# Substitutions in an antibody Fv against a Streptomyces DUF2267 domain-containing protein

Target sequence: MSATHTAEFEHVIHTANIWLKAVSEALETEDRHLAHRVLRTWLHTLRDRLTVDAAANFAAQLPELLRGVYYDGWVPSSVPVKYDRTAFVNRFAQEAMVSTEAVPRIVPAVTDTVRGRLSPGQLDRAMEQLPHGVRTLFEPAPVSA

Starting antibody Fv: VH: EVQLVESGGGLVQPKGSLKLSCAASGFTDDDYRQNWVRQAPGKGLEWVARISGLIPSDVTYYADSVKDRFTISRDDSQSMLYLQMNNLKTEDTAMYYCVRGRFLYWGQGTSVTVSS VL: DIQMTQSPASLSASVGETVTITCRASGNVGYRVAWFQQKQGKSPQLLVYNADRLVDGVPSRFSGSGSGTQYSLKINSLQPEDFGSYYCQHGKGRQATFGGGTKLEIK

The predicted pose of the binder on its target:
């Protein structure tokens, strides 16, 4: 069975797979479906905490296929969704299908992976829009003082 | 107070074995990555091994220089980290540090000397 | 495996001067760079993580910067307690690698 792929679509899929591989490596797993669920959840929880303009500015930095994943199910009239740490952890665990105990480990690992795949300063621009308490969900210090 | 205390160092002959231990106390939680780093006398720092378990339990990583000779392990119930060192070489002579908290916390080190 | 080439290997400077230590990675390390200080006879101490994040309690005269394969540690207005050895480290992937170190001596 032949599939019709344009060179443009083959490139888009290849780029998304590079990101999923990087995420699976950061999660210390060979499970690409888990990597996809975790990346999707990470993108959605960030997207929903940003204003409409900030969310669109961040999206412009994503590869095309992952930009589609990022926008899937977005409700612009409801953002920013003002979650606290407990609500964040519970929502992330439920949507990514991981334990709540694992969320504080998973989220920073994905953040570091995404930062390394974006142009300098791009993730920081999105993170600067977040209150400090929310930003530390994505970028905690090595350990609490 | 956070503390890491290494022990088990000493003098050992080439091809011998030694097991290092690191006792951790005062940690509140959730740093799943624990490392050994070594420093030969008068030389720089060299990362040796890491034990990690973000989603699946305990995944281990090793520097090429020690792979297949050293085994990192831990006992979370006792707050202990271990380094089993086999087939030791003179090049393994170093101060060995237990490291945790994304390299924020270091023990005082335990000295290993491999010589005949 | 990504190597870190640190320069200079040694550096002499006076109190009050500003110094910069650099590390070049053999491949893109994605901002996963840390800097450590080690005083004579002591364990290393983390100064900077994720290229430019200062550890709480580290004096603000220390700063990190860089992207891609090039990273720097800058120390403004050197103090007597700043002399010692400095190491960069990358944490990309499944391994960690330290640079060769820089011995900072005060004139």
């Amino acid at each position: 069975m032949s599939a019709t792929h344009t060179a443009e679509f083959e490139h888009v899929i290849h780029t998304a797979n590079i990101w999923l591989k990087a995420v699976s490596e950061a999660l210390e797993t060979e499970d690409r479906h888990l990597a996809h669920r975790v990346l999707r959840t990470w993108l959605h929880t960030l997207r929903d905490r940003l204003t409409v303009d900030a969310a669109a500015n961040f999206a412009a930095q994503l590869p095309e296929l992952l930009r589609g994943v990022y926008y899937d199910g977005w409700v612009p009239s409801s953002v920013p969704v003002k979650y606290d740490r407990t609500a964040f952890v519970n929502r992330f665990a439920q949507e990514a299908m991981v334990s709540t105990e694992a969320v504080p480990r998973i989220v920073p690992a994905v953040t570091d992976t995404v930062r390394g795949r974006l142009s300098p300063g791009q993730l920081d621009r999105a993170m600067e829009q977040l209150p400090h308490g929310v930003r530390t969900l994505f970028e905690p210090a090595p350990v609490s003082a | 107070e956070v503390q890491l205390v290494e022990s088990g160092g000493g003098l050992v002959q080439p091809k011998g074995s030694l097991k290092l231990s690191c006792a951790a106390s005062g940690f509140t939680d959730d740093d799943y990555r624990q490392n050994w780093v070594r420093q030969a006398p008068g030389k720089g720092l060299e990362w040796v091994a890491r034990i990690s378990g973000l989603i699946p339990s305990d995944v281990t990583y090793y520097a090429d220089s020690v792979k297949d000779r050293f085994t990192i392990s831990r006992d979370d119930s006792q707050s202990m980290l271990y380094l089993q060192m086999n087939n030791l070489k003179t090049e393994d002579t170093a101060m060995y540090y237990c490291v945790r908290g994304r390299f924020l916390y270091w023990g005082q080190g335990t000295s290993v000397t491999v010589s005949s | 495996d990504i190597q870190m080439t640190q320069s200079p290997a040694s550096l002499s400077a006076s109190v009050g001067e500003t110094v910069t230590i650099t590390c070049r990675a053999s491949g893109n390390v994605g901002y996963r760079v840390a800097w450590f200080q080690q005083k004579q006879g002591k364990s290393p101490q983390l100064l900077v993580y994720n290229a430019d994040r200062l550890v709480d309690g580290v004096p603000s005269r220390f700063s990190g910067s860089g992207s891609g394969t090039q990273y720097s540690l800058k120390i403004n207005s050197l103090q007597p307690e700043d002399f010692g050895s400095y190491y960069c480290q990358h944490g990309k992937g499944r391994q960690a690698t330290f640079g060769g170190g820089t011995k900072l001596e005060i004139k």

The site on this DUF2267 domain-containing protein includes E25–E30, the helical stretch A102–R117, P120, D124 and the tail E139–S144. Numbering is sequential along each chain, without an antibody numbering scheme. Residues marked heavy-chain or light-chain belong to the binder, and unmarked contact partners belong to the target.

All structures and binding effects here are computed predictions, and none was measured. Each trial is compared with the baseline, the best design up to that point.

## Trial 1: light-chain Y49V

Can valine replace this framework tyrosine?

Result: Computed binding goes down sharply. The tyrosine rests against A141 and P142, whereas the variant has no reliably modelled complex. Valine is probably too short to cover this part of the tail.

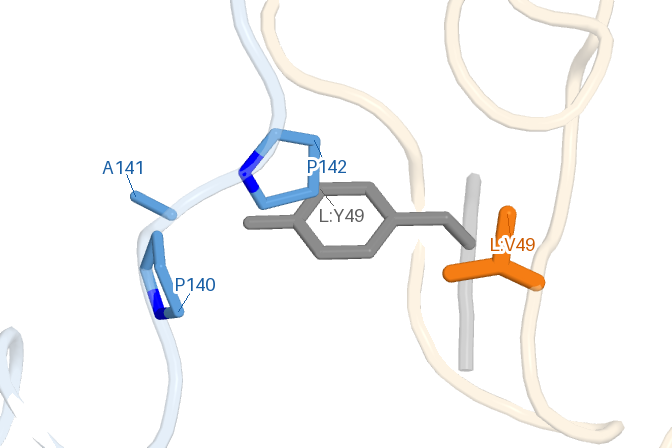
Light-chain Y49V near P140, A141 and P142, with the old side chain gray, the new one orange and target residues blue. Each close-up shows one of several predicted models, with close polar atoms joined by dashes; only those that persist from model to model count as bonds in the text.

## Trial 2: heavy-chain L54I + light-chain Y31N + R32K

What happens when CDR-H2 and CDR-L1 change together?

Result: The combination is predicted to be deleterious. Heavy-chain I54 keeps leucine's contacts with L27, R105 and I106. Light-chain N31 gives up R115 and P120, and light-chain K32 loses the hydrogen bonds to D112 and T113, suggesting that the cost lies in CDR-L1.

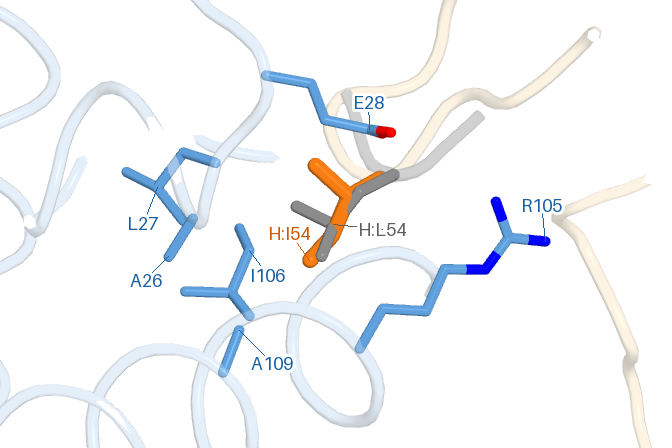
Heavy-chain L54I with target L27, E28, R105 and I106.

## Trial 3: light-chain Y31I

How does isoleucine compare with this CDR-L1 tyrosine?

Result: The calculation strongly disfavors it. Tyrosine lies against R115 and P120, but isoleucine leaves the binder's placement uncertain. A branched hydrophobic group seems a poor substitute for the broad ring.

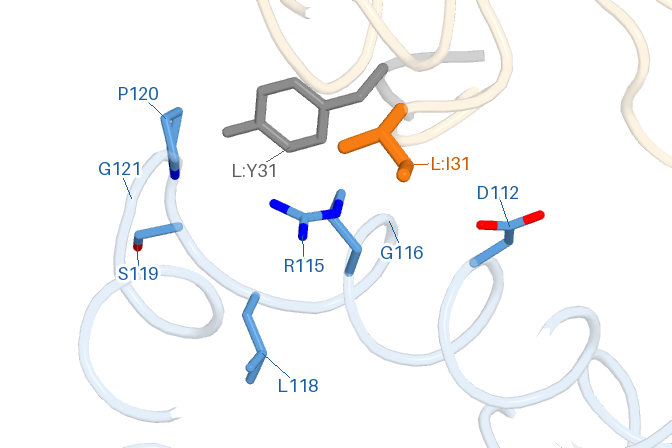
Light-chain Y31I with target R115, G116 and P120.

## Trial 4: heavy-chain T28I + L104I + light-chain Y49H

What follows from changing the side chains near the target's tail?

Result: Computed binding goes down. Heavy-chain I104 and light-chain H49 still meet P142 but lose V143 and A141, respectively, while heavy-chain I28 no longer grazes S144. Thinner packing may contribute, though no substitution is isolated.

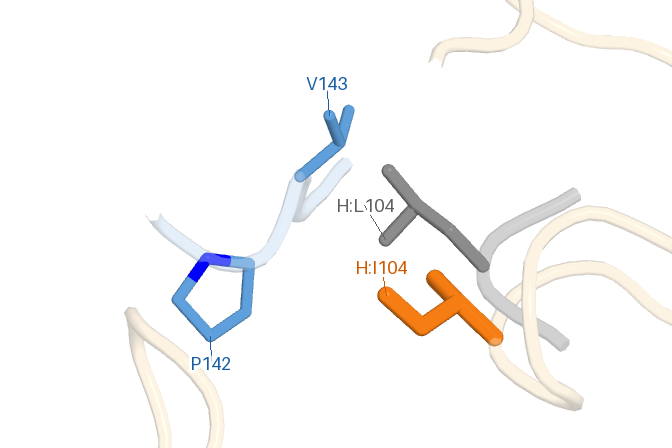
Heavy-chain L104I with target P142 and V143.

## Trial 5: heavy-chain L54I + L104G + light-chain G30Y

What if CDR-H3 loses a side chain, CDR-L1 gains one and CDR-H2 takes isoleucine?

Result: The set is favored by the calculation and becomes the baseline. Light-chain Y30 lies against G116 and R117, where glycine offered little, and light-chain N50 gains a hydrogen bond to D112. Heavy-chain I54 preserves leucine's contacts, while heavy-chain G104 gives up most packing against P142 and V143. The new ring plausibly helps, but credit belongs to the set.

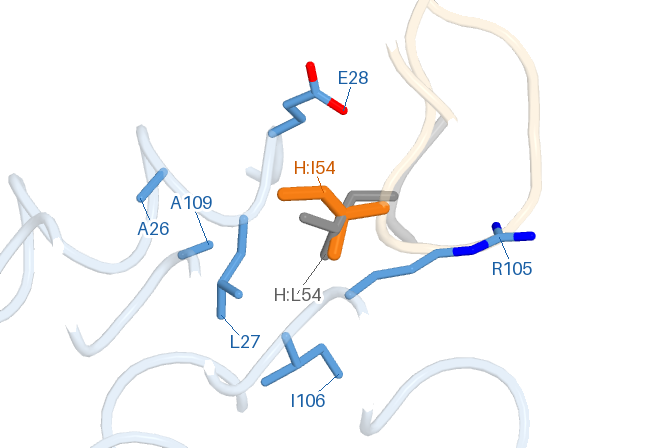
Heavy-chain L54I among target L27, E28, R105 and I106.

## Trial 6: heavy-chain S52P

What does proline do in this CDR-H2 position?

Result: It is predicted to be neutral and is not kept. Serine's hydrogen bond to E28 becomes a packing contact, and other hydrogen bonds to E28 disappear. A new salt bridge from heavy-chain R50 to that glutamate may compensate.

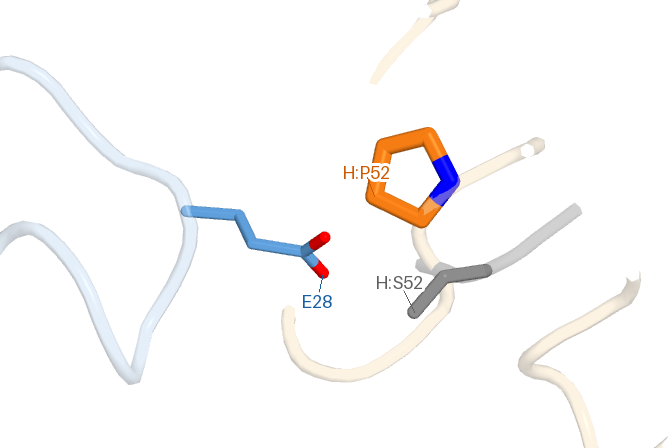
Heavy-chain S52P beside target E28.

## Trial 7: heavy-chain I55Y + light-chain Y49V

Can CDR-H2 gain a ring while the light-chain framework loses one?

Result: Computed binding falls steeply. The old side chains meet L34 and I106 (heavy-chain I55) and P142 (light-chain Y49), but the variant cannot be placed reliably. Light-chain Y49V had this effect alone, so heavy-chain I55Y cannot be judged.

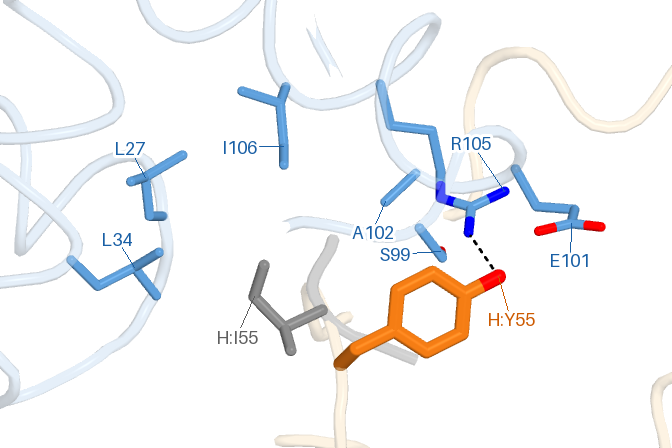
Heavy-chain I55Y with target L34, R105 and I106.

## Trial 8: heavy-chain D29V

Does this CDR-H1 charge matter?

Result: Computed binding is about unchanged, and the baseline stays. Neither side chain makes lasting contact with the target. Nearby contacts with R105 rearrange, and salt bridges form to E28, without net benefit.

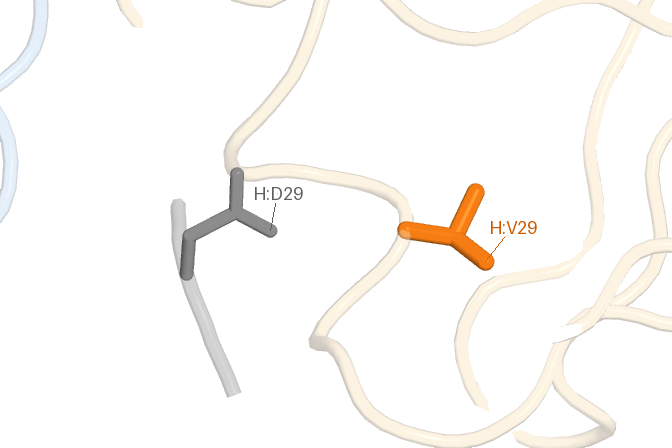
Heavy-chain D29V, with the old binder laid onto the new pose and no target residue close enough to draw.

## Trial 9: heavy-chain Y32W

What does a larger ring do in CDR-H1?

Result: Tryptophan is predicted to be beneficial and joins the baseline. Both rings lie against R105, and the broader indole may cover the arginine better. Heavy-chain Y61 also regains packing against E28, although heavy-chain D30 loses its salt bridge to R105.

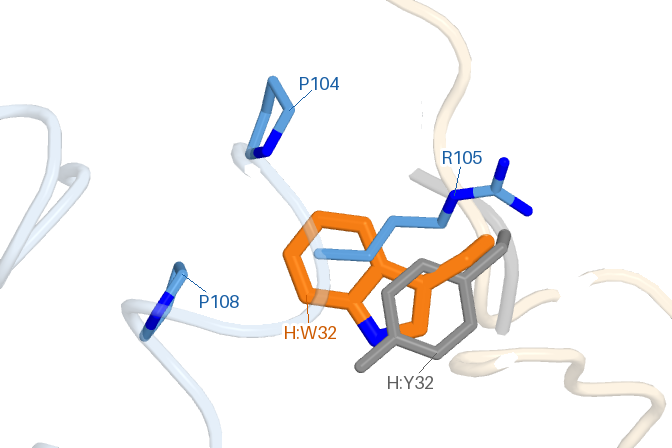
Heavy-chain Y32W with target P104, R105 and P108.

## Trial 10: light-chain R32Q

Can glutamine stand in for this CDR-L1 arginine?

Result: The calculation finds little difference, and arginine stays. Its hydrogen bond to T113 gives way to a glancing contact with D112, so that bond appears dispensable.

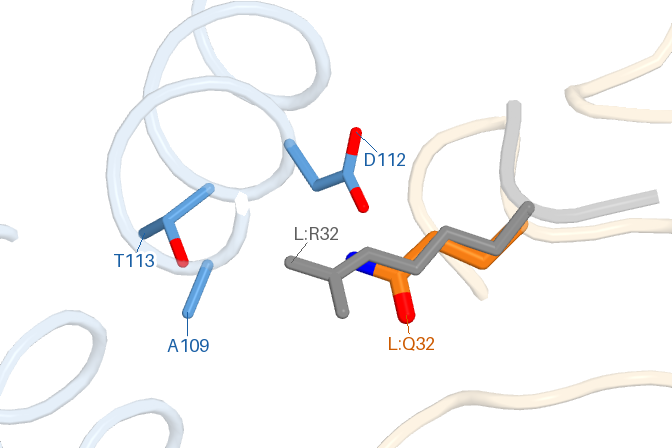
Light-chain R32Q with target A109, D112 and T113.

## Trial 11: heavy-chain R102K + light-chain Y31D + N50S

How do smaller side chains fare in CDR-H3, CDR-L1 and CDR-L2?

Result: Together they are disfavored by the calculation. Heavy-chain K102 forms a salt bridge with D112 but abandons arginine's hydrogen bond to the P140 backbone and its packing against P142. Light-chain D31 loses close contact with G116 and P120, while light-chain S50 remains peripheral. The new charge pair apparently cannot offset these losses.

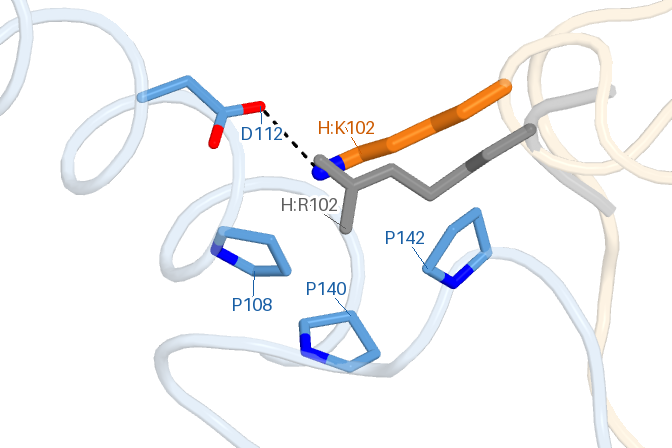
Heavy-chain R102K with target D112, P140 and P142.

## Trial 12: heavy-chain S52N + P56K

What does this pair do to CDR-H2?

Result: Computed binding goes up, and both substitutions enter the baseline. Serine's hydrogen bond to E28 and proline's faint contacts with A102 and R105 vanish, and neither replacement engages the target. Instead, heavy-chain R50 forms a salt bridge with E28, and the heavy-chain I54 backbone bonds to R105. The loop may sit better, but those bonds also appeared in neutral trial 6, so they do not fully explain the gain.

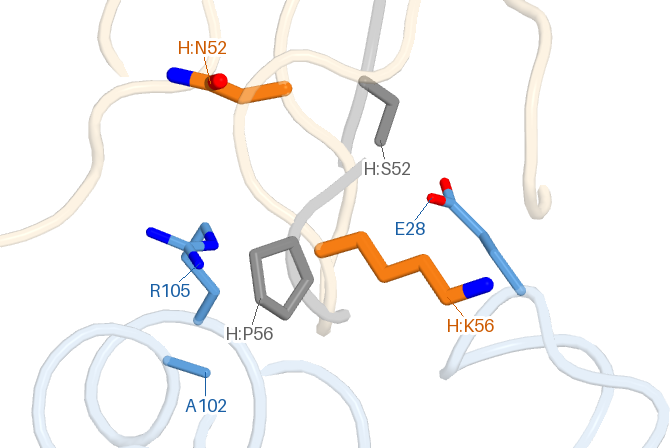
Heavy-chain S52N + P56K with target E28, A102 and R105.

## Trial 13: heavy-chain R102I

Can a hydrophobic side chain serve here in CDR-H3?

Result: Isoleucine is predicted to be strongly deleterious. It cannot supply arginine's hydrogen bond to the P140 backbone and only skims P142. Both reach and hydrogen bonding seem to matter.

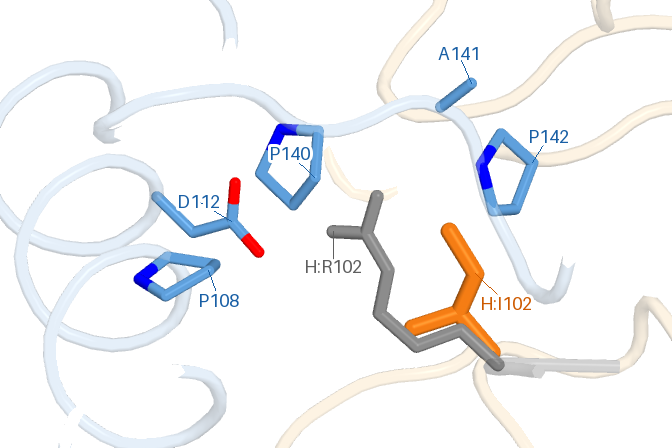
Heavy-chain R102I with target P140, A141 and P142.

## Trial 14: heavy-chain G53Y

What happens when this CDR-H2 glycine becomes tyrosine?

Result: The substitution is heavily disfavored by the calculation. Tyrosine lies against R105 and bonds to it through the backbone, where glycine made only faint contact. However, E28 loses its salt bridge with heavy-chain R50 and its hydrogen bond with the heavy-chain I54 backbone, while pairing with heavy-chain N52. The loop may need glycine's compactness or flexibility.

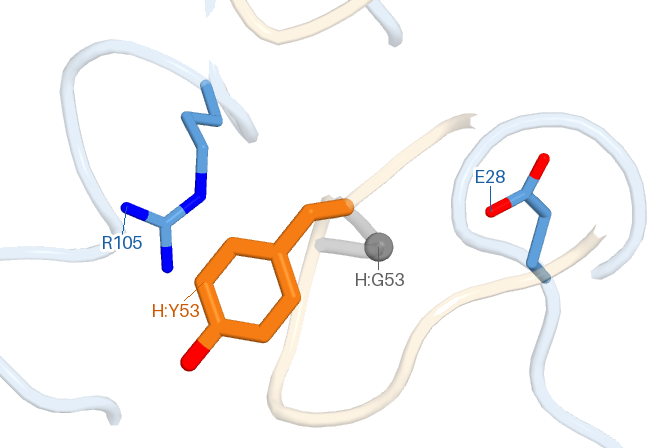
Heavy-chain G53Y with target E28 and R105.

## Trial 15: heavy-chain R102Y + light-chain R53Y + K92F

Can aromatic rings replace these positive charges?

Result: Computed binding drops sharply, and no dependable complex emerges. Light-chain R53Y would relieve repulsion from R115 and R135 but removes a salt bridge to D124. Light-chain K92F removes another to E25, and heavy-chain R102Y replaces the arginine holding P140 and P142. Their effects cannot be separated.

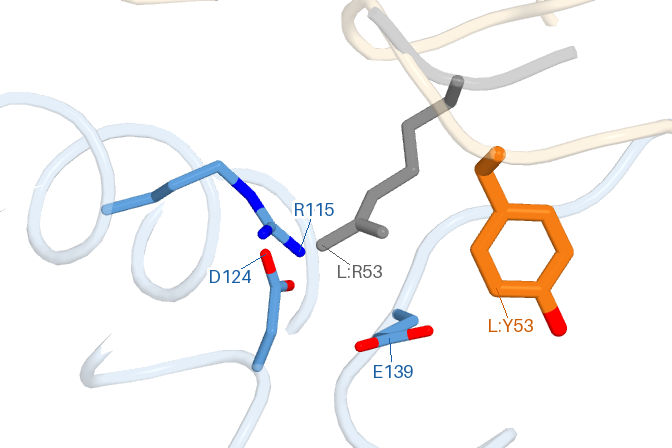
Light-chain R53Y with target R115, D124 and E139.

## Trial 16: heavy-chain R102G

What if this CDR-H3 side chain is removed?

Result: Removal is predicted to be highly deleterious, leaving the binding arrangement unresolved. Glycine has no side chain to reach P140 or P142, which supports the idea that arginine anchors the tail.

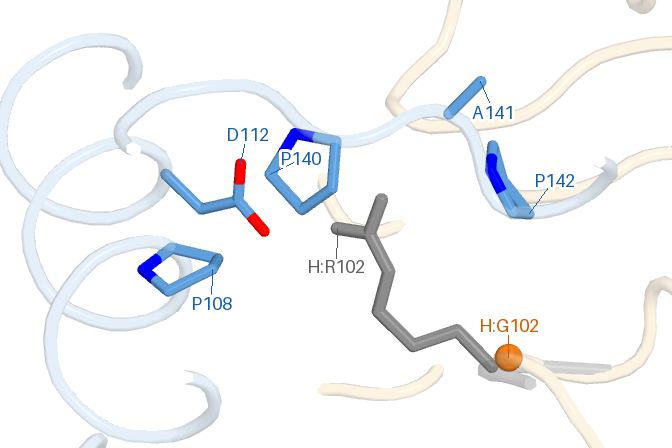
Heavy-chain R102G with target P140 and P142, the variant laid onto the earlier design's pose.

## Trial 17: heavy-chain S57N + light-chain Y31E

What do asparagine in CDR-H2 and glutamate in CDR-L1 bring?

Result: The calculation strongly disfavors the pair. Heavy-chain position 57 stays off the target, while light-chain E31 trades tyrosine's packing against G116 for a salt bridge with R117. The binder shifts, and heavy-chain I54 and Y61 lose contacts with R105 and E28. Losing the ring may unsettle the wider interface.

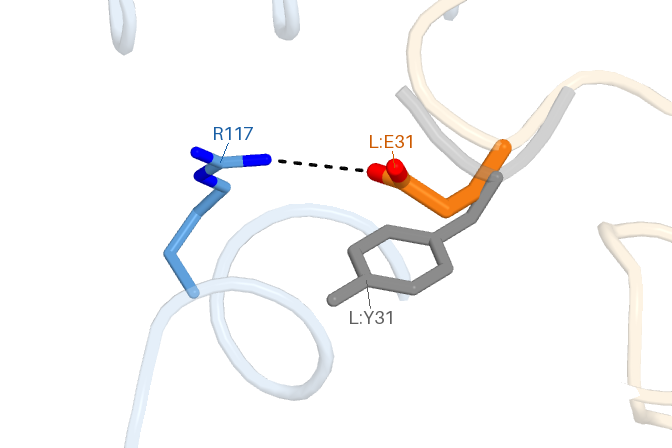
Light-chain Y31E with target R117, the old binder laid onto the new pose.

## The final design

The best design comes from trial 12 and carries heavy-chain Y32W + S52N + L54I + P56K + L104G and light-chain G30Y. The calculation favors it strongly over the start and models its interface with confidence.

Final sequence: VH: EVQLVESGGGLVQPKGSLKLSCAASGFTDDDWRQNWVRQAPGKGLEWVARINGIIKSDVTYYADSVKDRFTISRDDSQSMLYLQMNNLKTEDTAMYYCVRGRFGYWGQGTSVTVSS VL: DIQMTQSPASLSASVGETVTITCRASGNVYYRVAWFQQKQGKSPQLLVYNADRLVDGVPSRFSGSGSGTQYSLKINSLQPEDFGSYYCQHGKGRQATFGGGTKLEIK

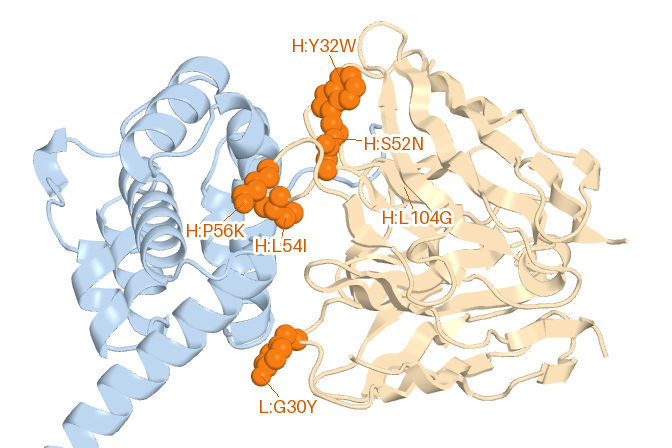
The final complex, with the target pale blue, the binder pale orange and side chains that differ from the start as orange spheres.

## What does this target want from a binder?

At the tail, the predictions favor heavy-chain R102, which bonds to the P140 backbone, and the ring of light-chain Y49 against P142. Near G116 and R117, they favor tyrosine at light-chain 31, with another at light-chain 30 as part of a combined change.

Around L27, R105 and I106, the favored designs have branched hydrophobic side chains at heavy-chain 54 and 55, glycine at 53 and tryptophan at 32. Target E28 is held by heavy-chain R50, Y61 and the I54 backbone. Light-chain R53 and K92 supply salt bridges, though neither was tested alone.

The predictions argue against replacing heavy-chain R102 or light-chain Y31 and Y49, and against bulk at heavy-chain 53. Heavy-chain 29 and 52 and light-chain 32 appear more tolerant. A new salt bridge is not enough to raise computed binding when established packing and hydrogen bonds are lost.